The target is a lipocalin/cytosolic fatty-acid binding domain-containing protein from Cytophagales.

Target sequence: MIYLTKEEKAKFEVVSHVDLNKYLGKWYEIAHLPFKFEDGCSNITATYTLNNNGSISVLNERMKDGKTKQATGKAKVVDKNSGAKLKVTFFWPFYGDYWIIKLDENYSYSVVGTPNRKFLWILSRTKQIDSELNSELIEFAKSKGFNVDNLIKTSHN

Starting minibinder: MSEIAKKLIEQLDKFVKDKEKAEELKKLVKEAAKAMGDDDFGYIVLIQFYEYLKEMYNEEVADKVFKNIQ

Here is the predicted structure of the unmutated complex.
Amino acid sequence: MIYLTKEEKAKFEVVSHVDLNKYLGKWYEIAHLPFKFEDGCSNITATYTLNNNGSISVLNERMKDGKTKQATGKAKVVDKNSGAKLKVTFFWPFYGDYWIIKLDENYSYSVVGTPNRKFLWILSRTKQIDSELNSELIEFAKSKGFNVDNLIKTSHN
Amino acid sequence: MSEIAKKLIEQLDKFVKDKEKAEELKKLVKEAAKAMGDDDFGYIVLIQFYEYLKEMYNEEVADKVFKNIQ
């Protein structure tokens, strides 16, 4: 992500508006960019719930080596205008950017990235998405400067 | 303590010049490793620690600390 030419550069913009209530609930991870090495996980989900104080609780679930693993975290919306820029933590004080860069009008899929283009998640309300949609989302991420050649497809059973 | 956490601690000593800050960061890495399990630092926590270093310093420092952590 250090070098972006004019021809490869795409504006890194989030979606213009996110209705948080529609975004809550369970998301299946369809694919992600790995960080340094693969995580070795399947059945990855993230579940978002709204707390009374306006913060968002995050439950990440995954299967690794035949065992179900969970992590709980918190998220907060940091962009009042769009609602599409969040920060997420699973161990305070480490936070990561969670920028919603593509979102289905019916909230059936979401593409989430970091502004430095190092991390990307393709999320869906269903365990699978059809191949045409999958290709469209990958091409979208590529057009925004993400290294989609390294994407890891997450299996669900 | 996981091998990933041990490597991160080594790299923090090497690339974070403020010794007081380096000790603080190493303590956080140790605590995070315990919280996520000694043999599993927690993949998402690794990503978030990388972003934390980048915001605190810059991308170059974060990359150096995370080099060869496998």

All structures and binding outcomes here are computer predictions, not measurements.

The I4R/V45Y form of the binder is predicted to grip the target less tightly than the starting design, our initial template. Y45 lies against the target's F91 and F94, as the valine does. R4 gains a hydrogen bond to the backbone of target F37 but brings its positive charge near target K64. Meanwhile, binder Y43 loses its backbone hydrogen bonds to target F35 and F37. Repulsion and rearrangement may both contribute.

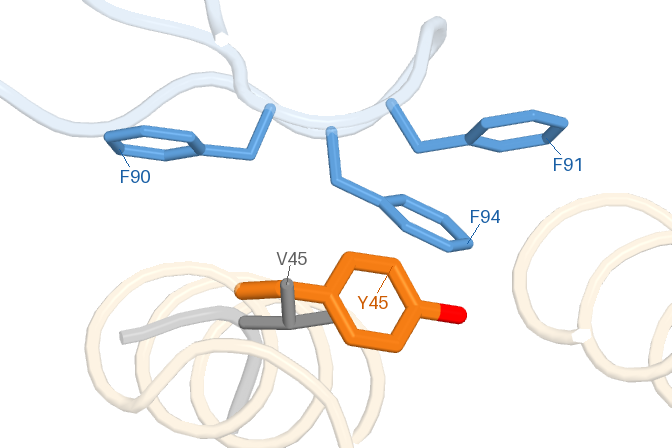
V45Y beside target F90, F91 and F94, with the old side chain gray, the new one orange and target residues blue. These views use one predicted model apiece and draw its polar contacts as dashes; only those that persist from model to model count as bonds in the text.

For L46I/Q48G, the predicted verdict is greatly reduced binding, with no reliable pose. In the template, L46 rests on target F35 and F37, while Q48 hydrogen-bonds to the backbone of target V88 and F90. Glycine cannot make those side-chain bonds, but the result cannot be pinned on either mutation.

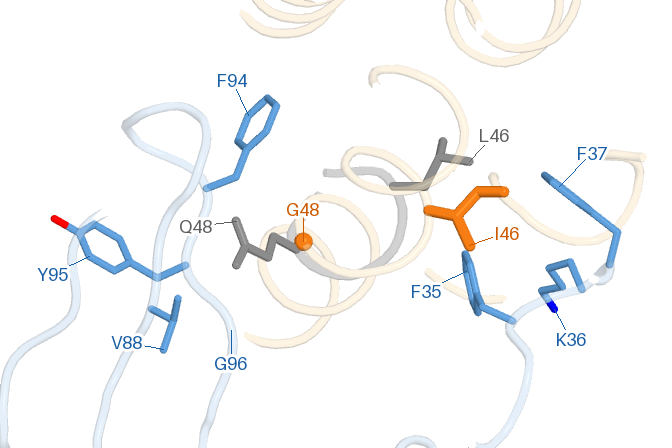
L46I/Q48G laid onto the template's pose, near target F35, F37, V88 and Y95.

If D40N/Q48G is engineered into the binder, the target is expected to find it a tighter partner. D40 only grazes target R62 and K69, whereas N40 hydrogen-bonds to R62 and the backbone of target Q70 and sits against A71. An amide can donate as well as accept hydrogen bonds, which plausibly suits this spot. G48 gives up the glutamine's bonds, so these are evidently dispensable here. Binder D39 also engages target R62 and K69, and binder M36 reaches F91. This variant becomes the template.

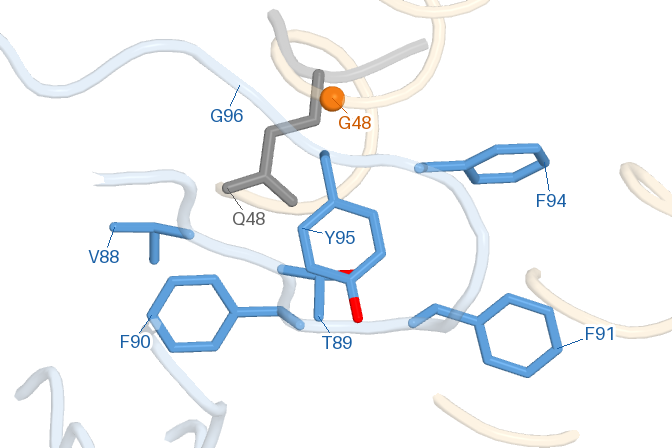
Q48G with target V88, T89, F90, F91 and F94 to G96.

With N40Q/E51W, the binder is likely far poorer than the template, and the model cannot place it with confidence. Glutamine's extra methylene may push the amide past the partners of N40. Tryptophan adds considerable bulk where E51 lies against target G96 and F119. Either change could be disruptive.

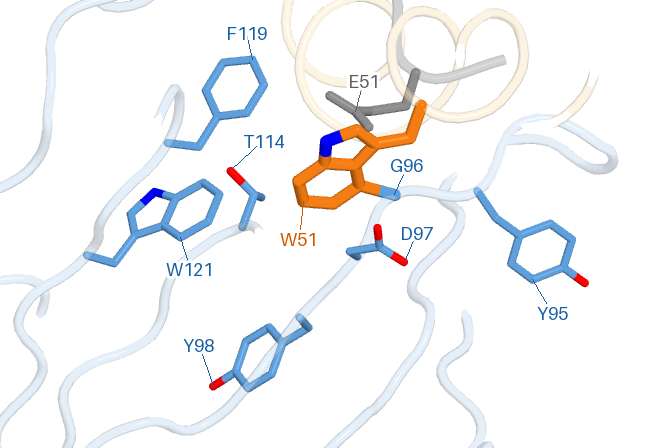
E51W among target Y95, G96, D97, F119 and W121.

The A32M/I69D form is predicted to hold the target much less tightly, and has no dependable pose. In the template, the small A32 of helix 2 touches target F91, and I69, in the binder's tail, covers target F37. Methionine may crowd the first ring, while aspartate offers the second a charge in place of a nonpolar surface.

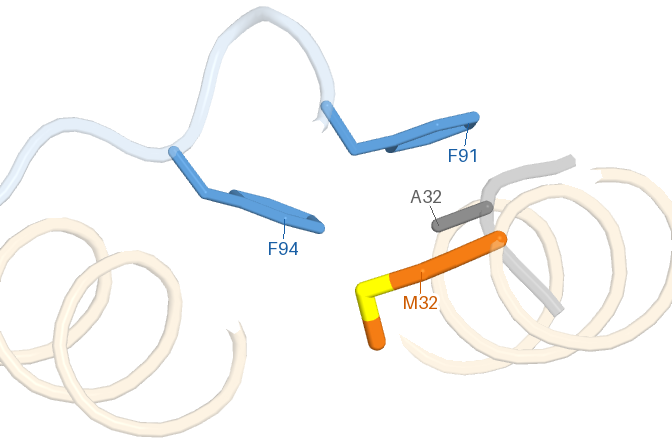
A32M next to target F91 and F94.

The computed verdict on I44A/F66L is sharply reduced binding, and the binder shifts on the target. I44, in helix 3, spans target N60 and F90, but alanine reaches only F90. F66, in helix 4, lies on target F35 and F37, while leucine finds no lasting contact. Shrinking both side chains probably loosens separate anchor points.

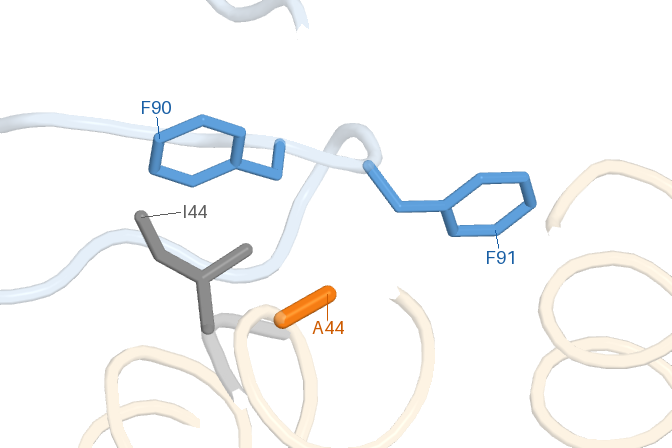
I44A near target F90 and F91, with the old binder laid onto the new pose.

Given I44V/I69V, the target should find the binder a looser partner, according to the model. Each mutation removes just one carbon, yet the pose moves. V44 leaves target N60 and F90 for F94, and V69 loses its hold on target F37. The full reach of isoleucine seems to matter in at least one of these places.

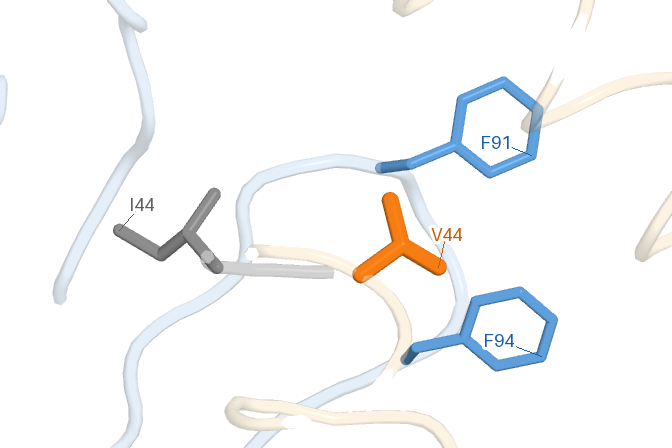
I44V near target F91 and F94, with the old binder laid onto the new pose.

Y52W/E55G likely makes a far poorer binder than the template, with no convincing placement. Y52 lies against target P93 and F94, where a larger indole may not fit. Removing E55 should ease repulsion from target D97, but glycine also tends to destabilize a helix.

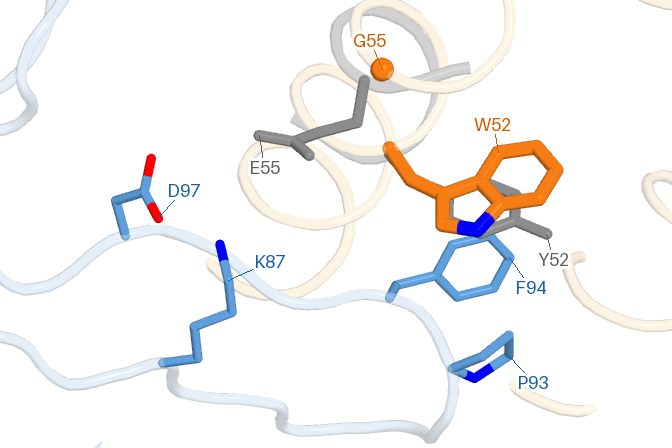
Y52W/E55G with target K87, P93, F94 and D97.

The F49D/Y52T form is expected to grip far more weakly, and its pose is unresolved. Both original rings of the binder contact target F94, and Y52 also covers P93. A carboxylate and a short polar side chain are probably poor company for this hydrophobic loop.

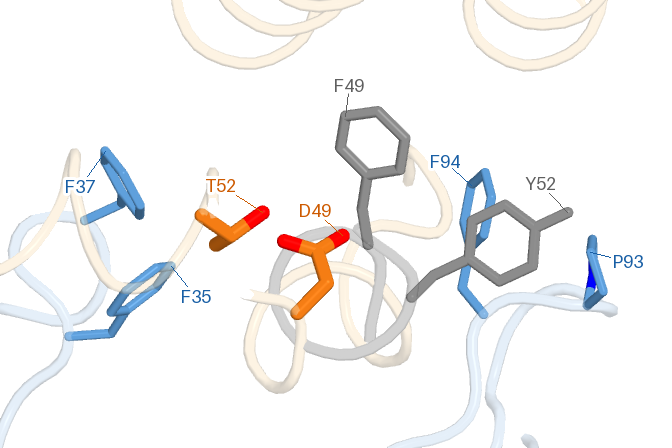
F49D/Y52T laid onto the template's pose, with target F35, F37, P93 and F94.

For F49L/F66R, the modelled verdict is much reduced binding, again without a trustworthy pose. Leucine keeps position 49 nonpolar beside target F94. Arginine is the more drastic change, replacing the ring that meets target F35 and F37 with a positive charge. I suspect it more, though the pair does not separate them.

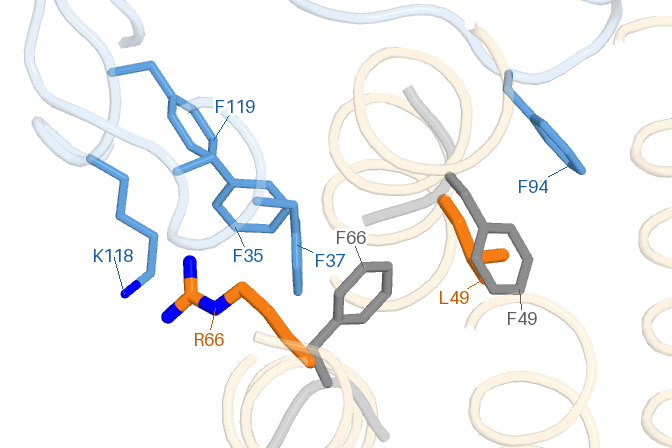
F49L/F66R laid onto the template's pose, with target F35, F37, F94, K118 and F119.

With N40Q/F49Y built in, the target is predicted to find a much looser partner, and no clear pose emerges. Tyrosine adds a hydroxyl to the ring that meets target F94. N40Q has now appeared in two unfavorable pairs, which suggests, without proving, that the bonds to target R62 and Q70 need the shorter amide.

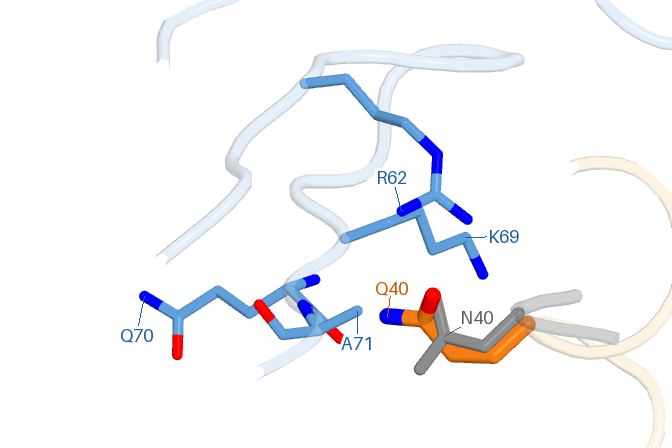
N40Q laid onto the template's pose, beside target R62, K69, Q70 and A71.

L46I/E51A gives what is likely a better binder than the template. L46 here contacts only target F37, whereas I46 reaches F35 too. A51 merely brushes target Y95 and G96, giving up the glutamate's contact with F119 but also removing a negative charge near target D97. That relief may contribute. L46I, unfavorable in its earlier pairing, is clearly acceptable in this setting, and both mutations are carried forward.

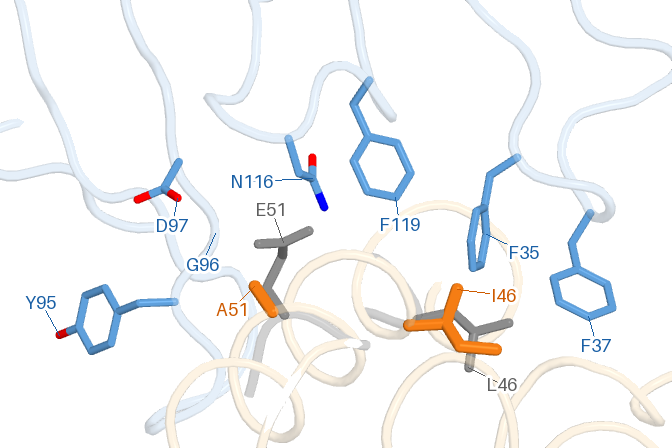
L46I/E51A with target F35, F37, G96, D97 and F119.

The A35V/N40Y form is computed to hold on much less tightly, with no pose to rely on. Valine adds a branch where A35 already touches target F91. Tyrosine replaces the compact N40 amide with a large ring, probably forfeiting its hydrogen bonds to target R62 and Q70.

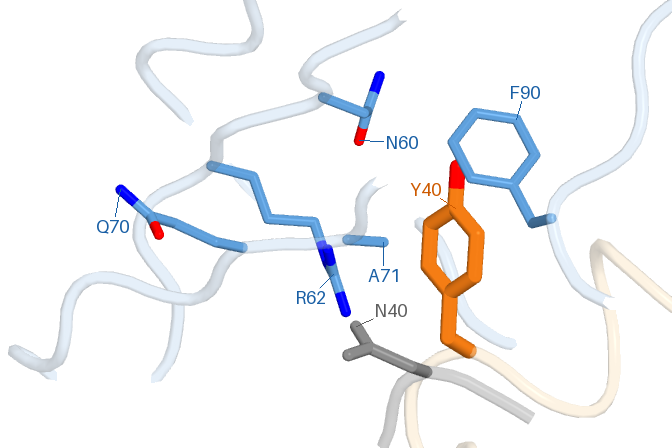
N40Y among target N60, R62, Q70, A71 and F90.

The predicted verdict on F49V/K67Q is improved binding. V49 keeps the contact with target F94, so an aromatic ring is not required there. K67 has no stable partner and Q67 only skims target K36, though removing a positive charge near that lysine could help. Binder I44 regains a contact with target N60 that had lapsed in the template, and binder E31 meets F91. These modest changes do not fully explain the gain. This variant is the new template.

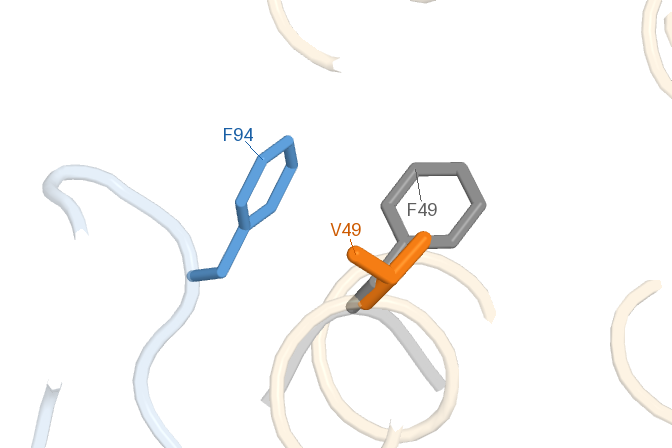
F49V beside target F94.

If I44A/V49F is introduced, the target is expected to find a far looser partner. F49 contacts target F94, as in earlier templates, but A44 loses target N60 and only just reaches F90. Reverting position 49 may cost something, although the vacated space at 44 looks the likelier problem.

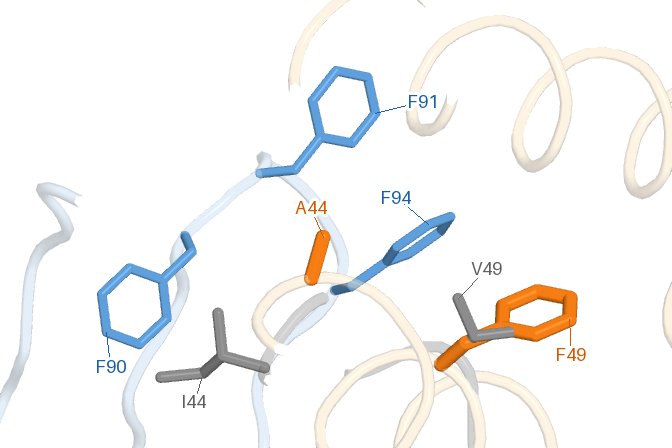
I44A/V49F near target F90, F91 and F94, with the old binder laid onto the new pose.

I47P/V49F in the binder is likely much poorer than the template. F49 again meets target F94. I47 bridges target F35 and F119, while proline keeps only F119. Proline also lacks the backbone NH needed in the middle of helix 3, so it may distort the binder's main contact helix.

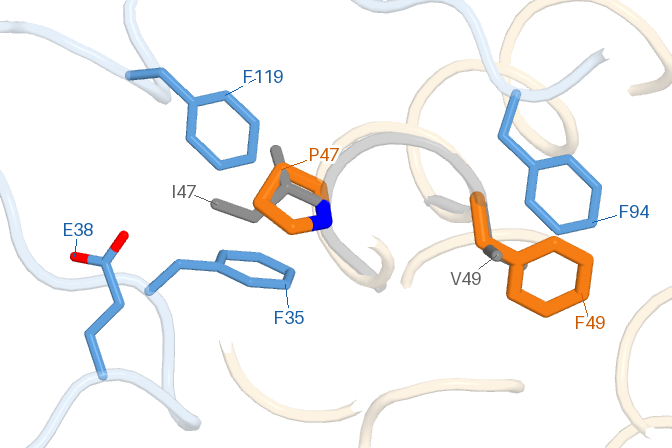
I47P/V49F with target F35, E38, F94 and F119.

The M36F/I69V form is predicted to grip much less tightly. F36 extends the methionine's contact with target F91 to A71 and F90, but binder N40 loses A71 and binder Y50 loses target F35. V69 again fails to hold target F37. The new ring may be displacing its neighbors, so its extra contacts need not be a benefit.

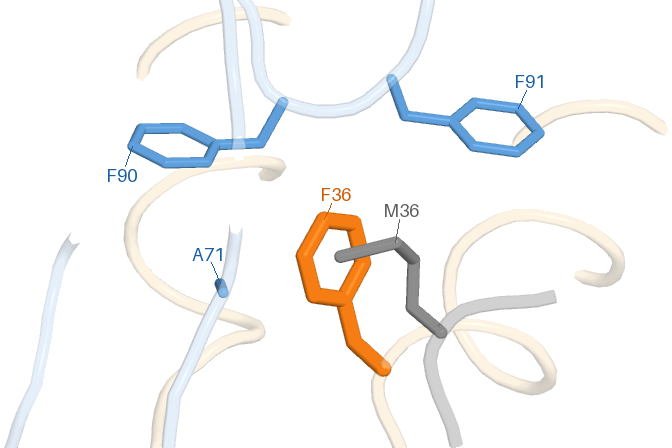
M36F against target A71, F90 and F91.

For A35I/I44M, the computed verdict is strongly reduced binding. I35 still touches target F91, as the alanine does, and M44 keeps target F90 but loses N60. Further along helix 3, Y50 comes away from target F35 and F119. A new salt bridge from binder E55 to target K87 does not compensate. Extra bulk at 35 or a different shape at 44 may reseat the helix.

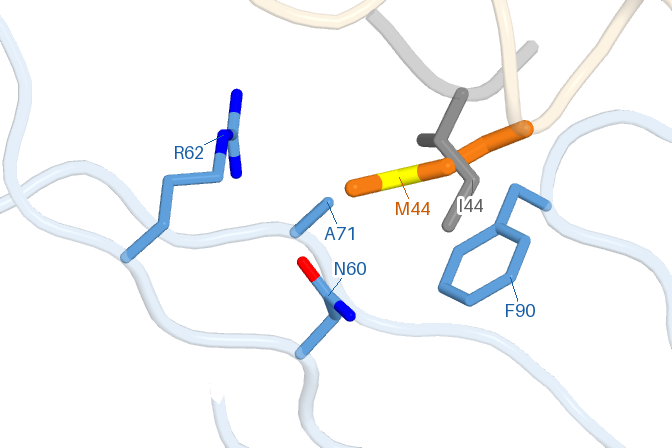
I44M with target N60, R62, A71 and F90.

With I4L/I44A, the target should find a much looser partner, the model suggests. L4 preserves the isoleucine's contact with target F37, whereas A44 keeps F90 but loses N60. Binder Y43 also leaves target C41 and R62. Because the change at 4 is so conservative, this points most directly to the importance of I44.

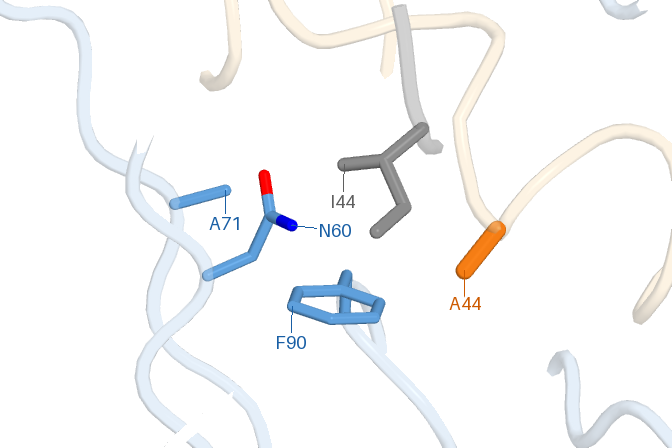
I44A with target N60, A71 and F90.

The best design overall is the F49V/K67Q variant, which carries D40N/L46I/Q48G/F49V/E51A/K67Q relative to the start. It is predicted to bind far better than the starting design, with a confidently modelled interface.

Final sequence: MSEIAKKLIEQLDKFVKDKEKAEELKKLVKEAAKAMGDDNFGYIVIIGVYAYLKEMYNEEVADKVFQNIQ

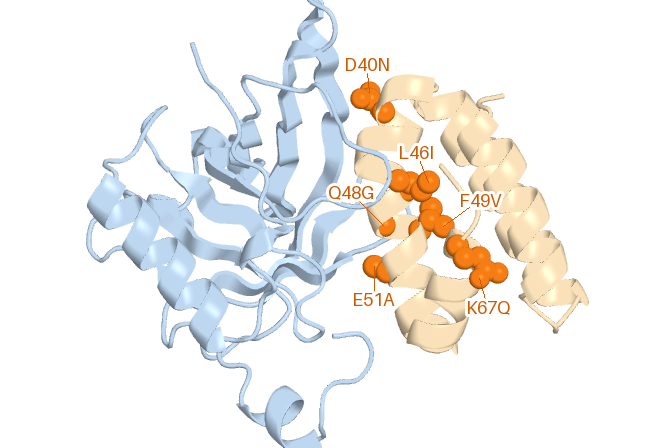
The final complex, with the target pale blue, the binder pale orange and side chains that differ from the start as orange spheres.

The predictions favor a binder that covers two aromatic patches on the target with closely fitting, mostly nonpolar side chains. On the F90, F91, P93 and F94 side, that means isoleucine at binder position 44, valine at 49, tyrosine at 52, and L28, A32, A35 and M36 along helix 2. On the F35, F37 and F119 side, it means I46, I47, Y50, F66 and I69. A short amide at 40 supplies hydrogen bonds to target R62 and Q70, supported by binder D39 and Y43. Small residues are accommodated at 48 and 51, and neutral ones seem preferable at 51 and 67, near target D97 and K36.

Since every mutation came in a pair, the individual preferences remain inferences. The predictions argue against replacing I44, enlarging N40 or the helix 2 residues facing F91, shortening F66 or I69, putting charges against the target's aromatic rings, and placing proline in helix 3.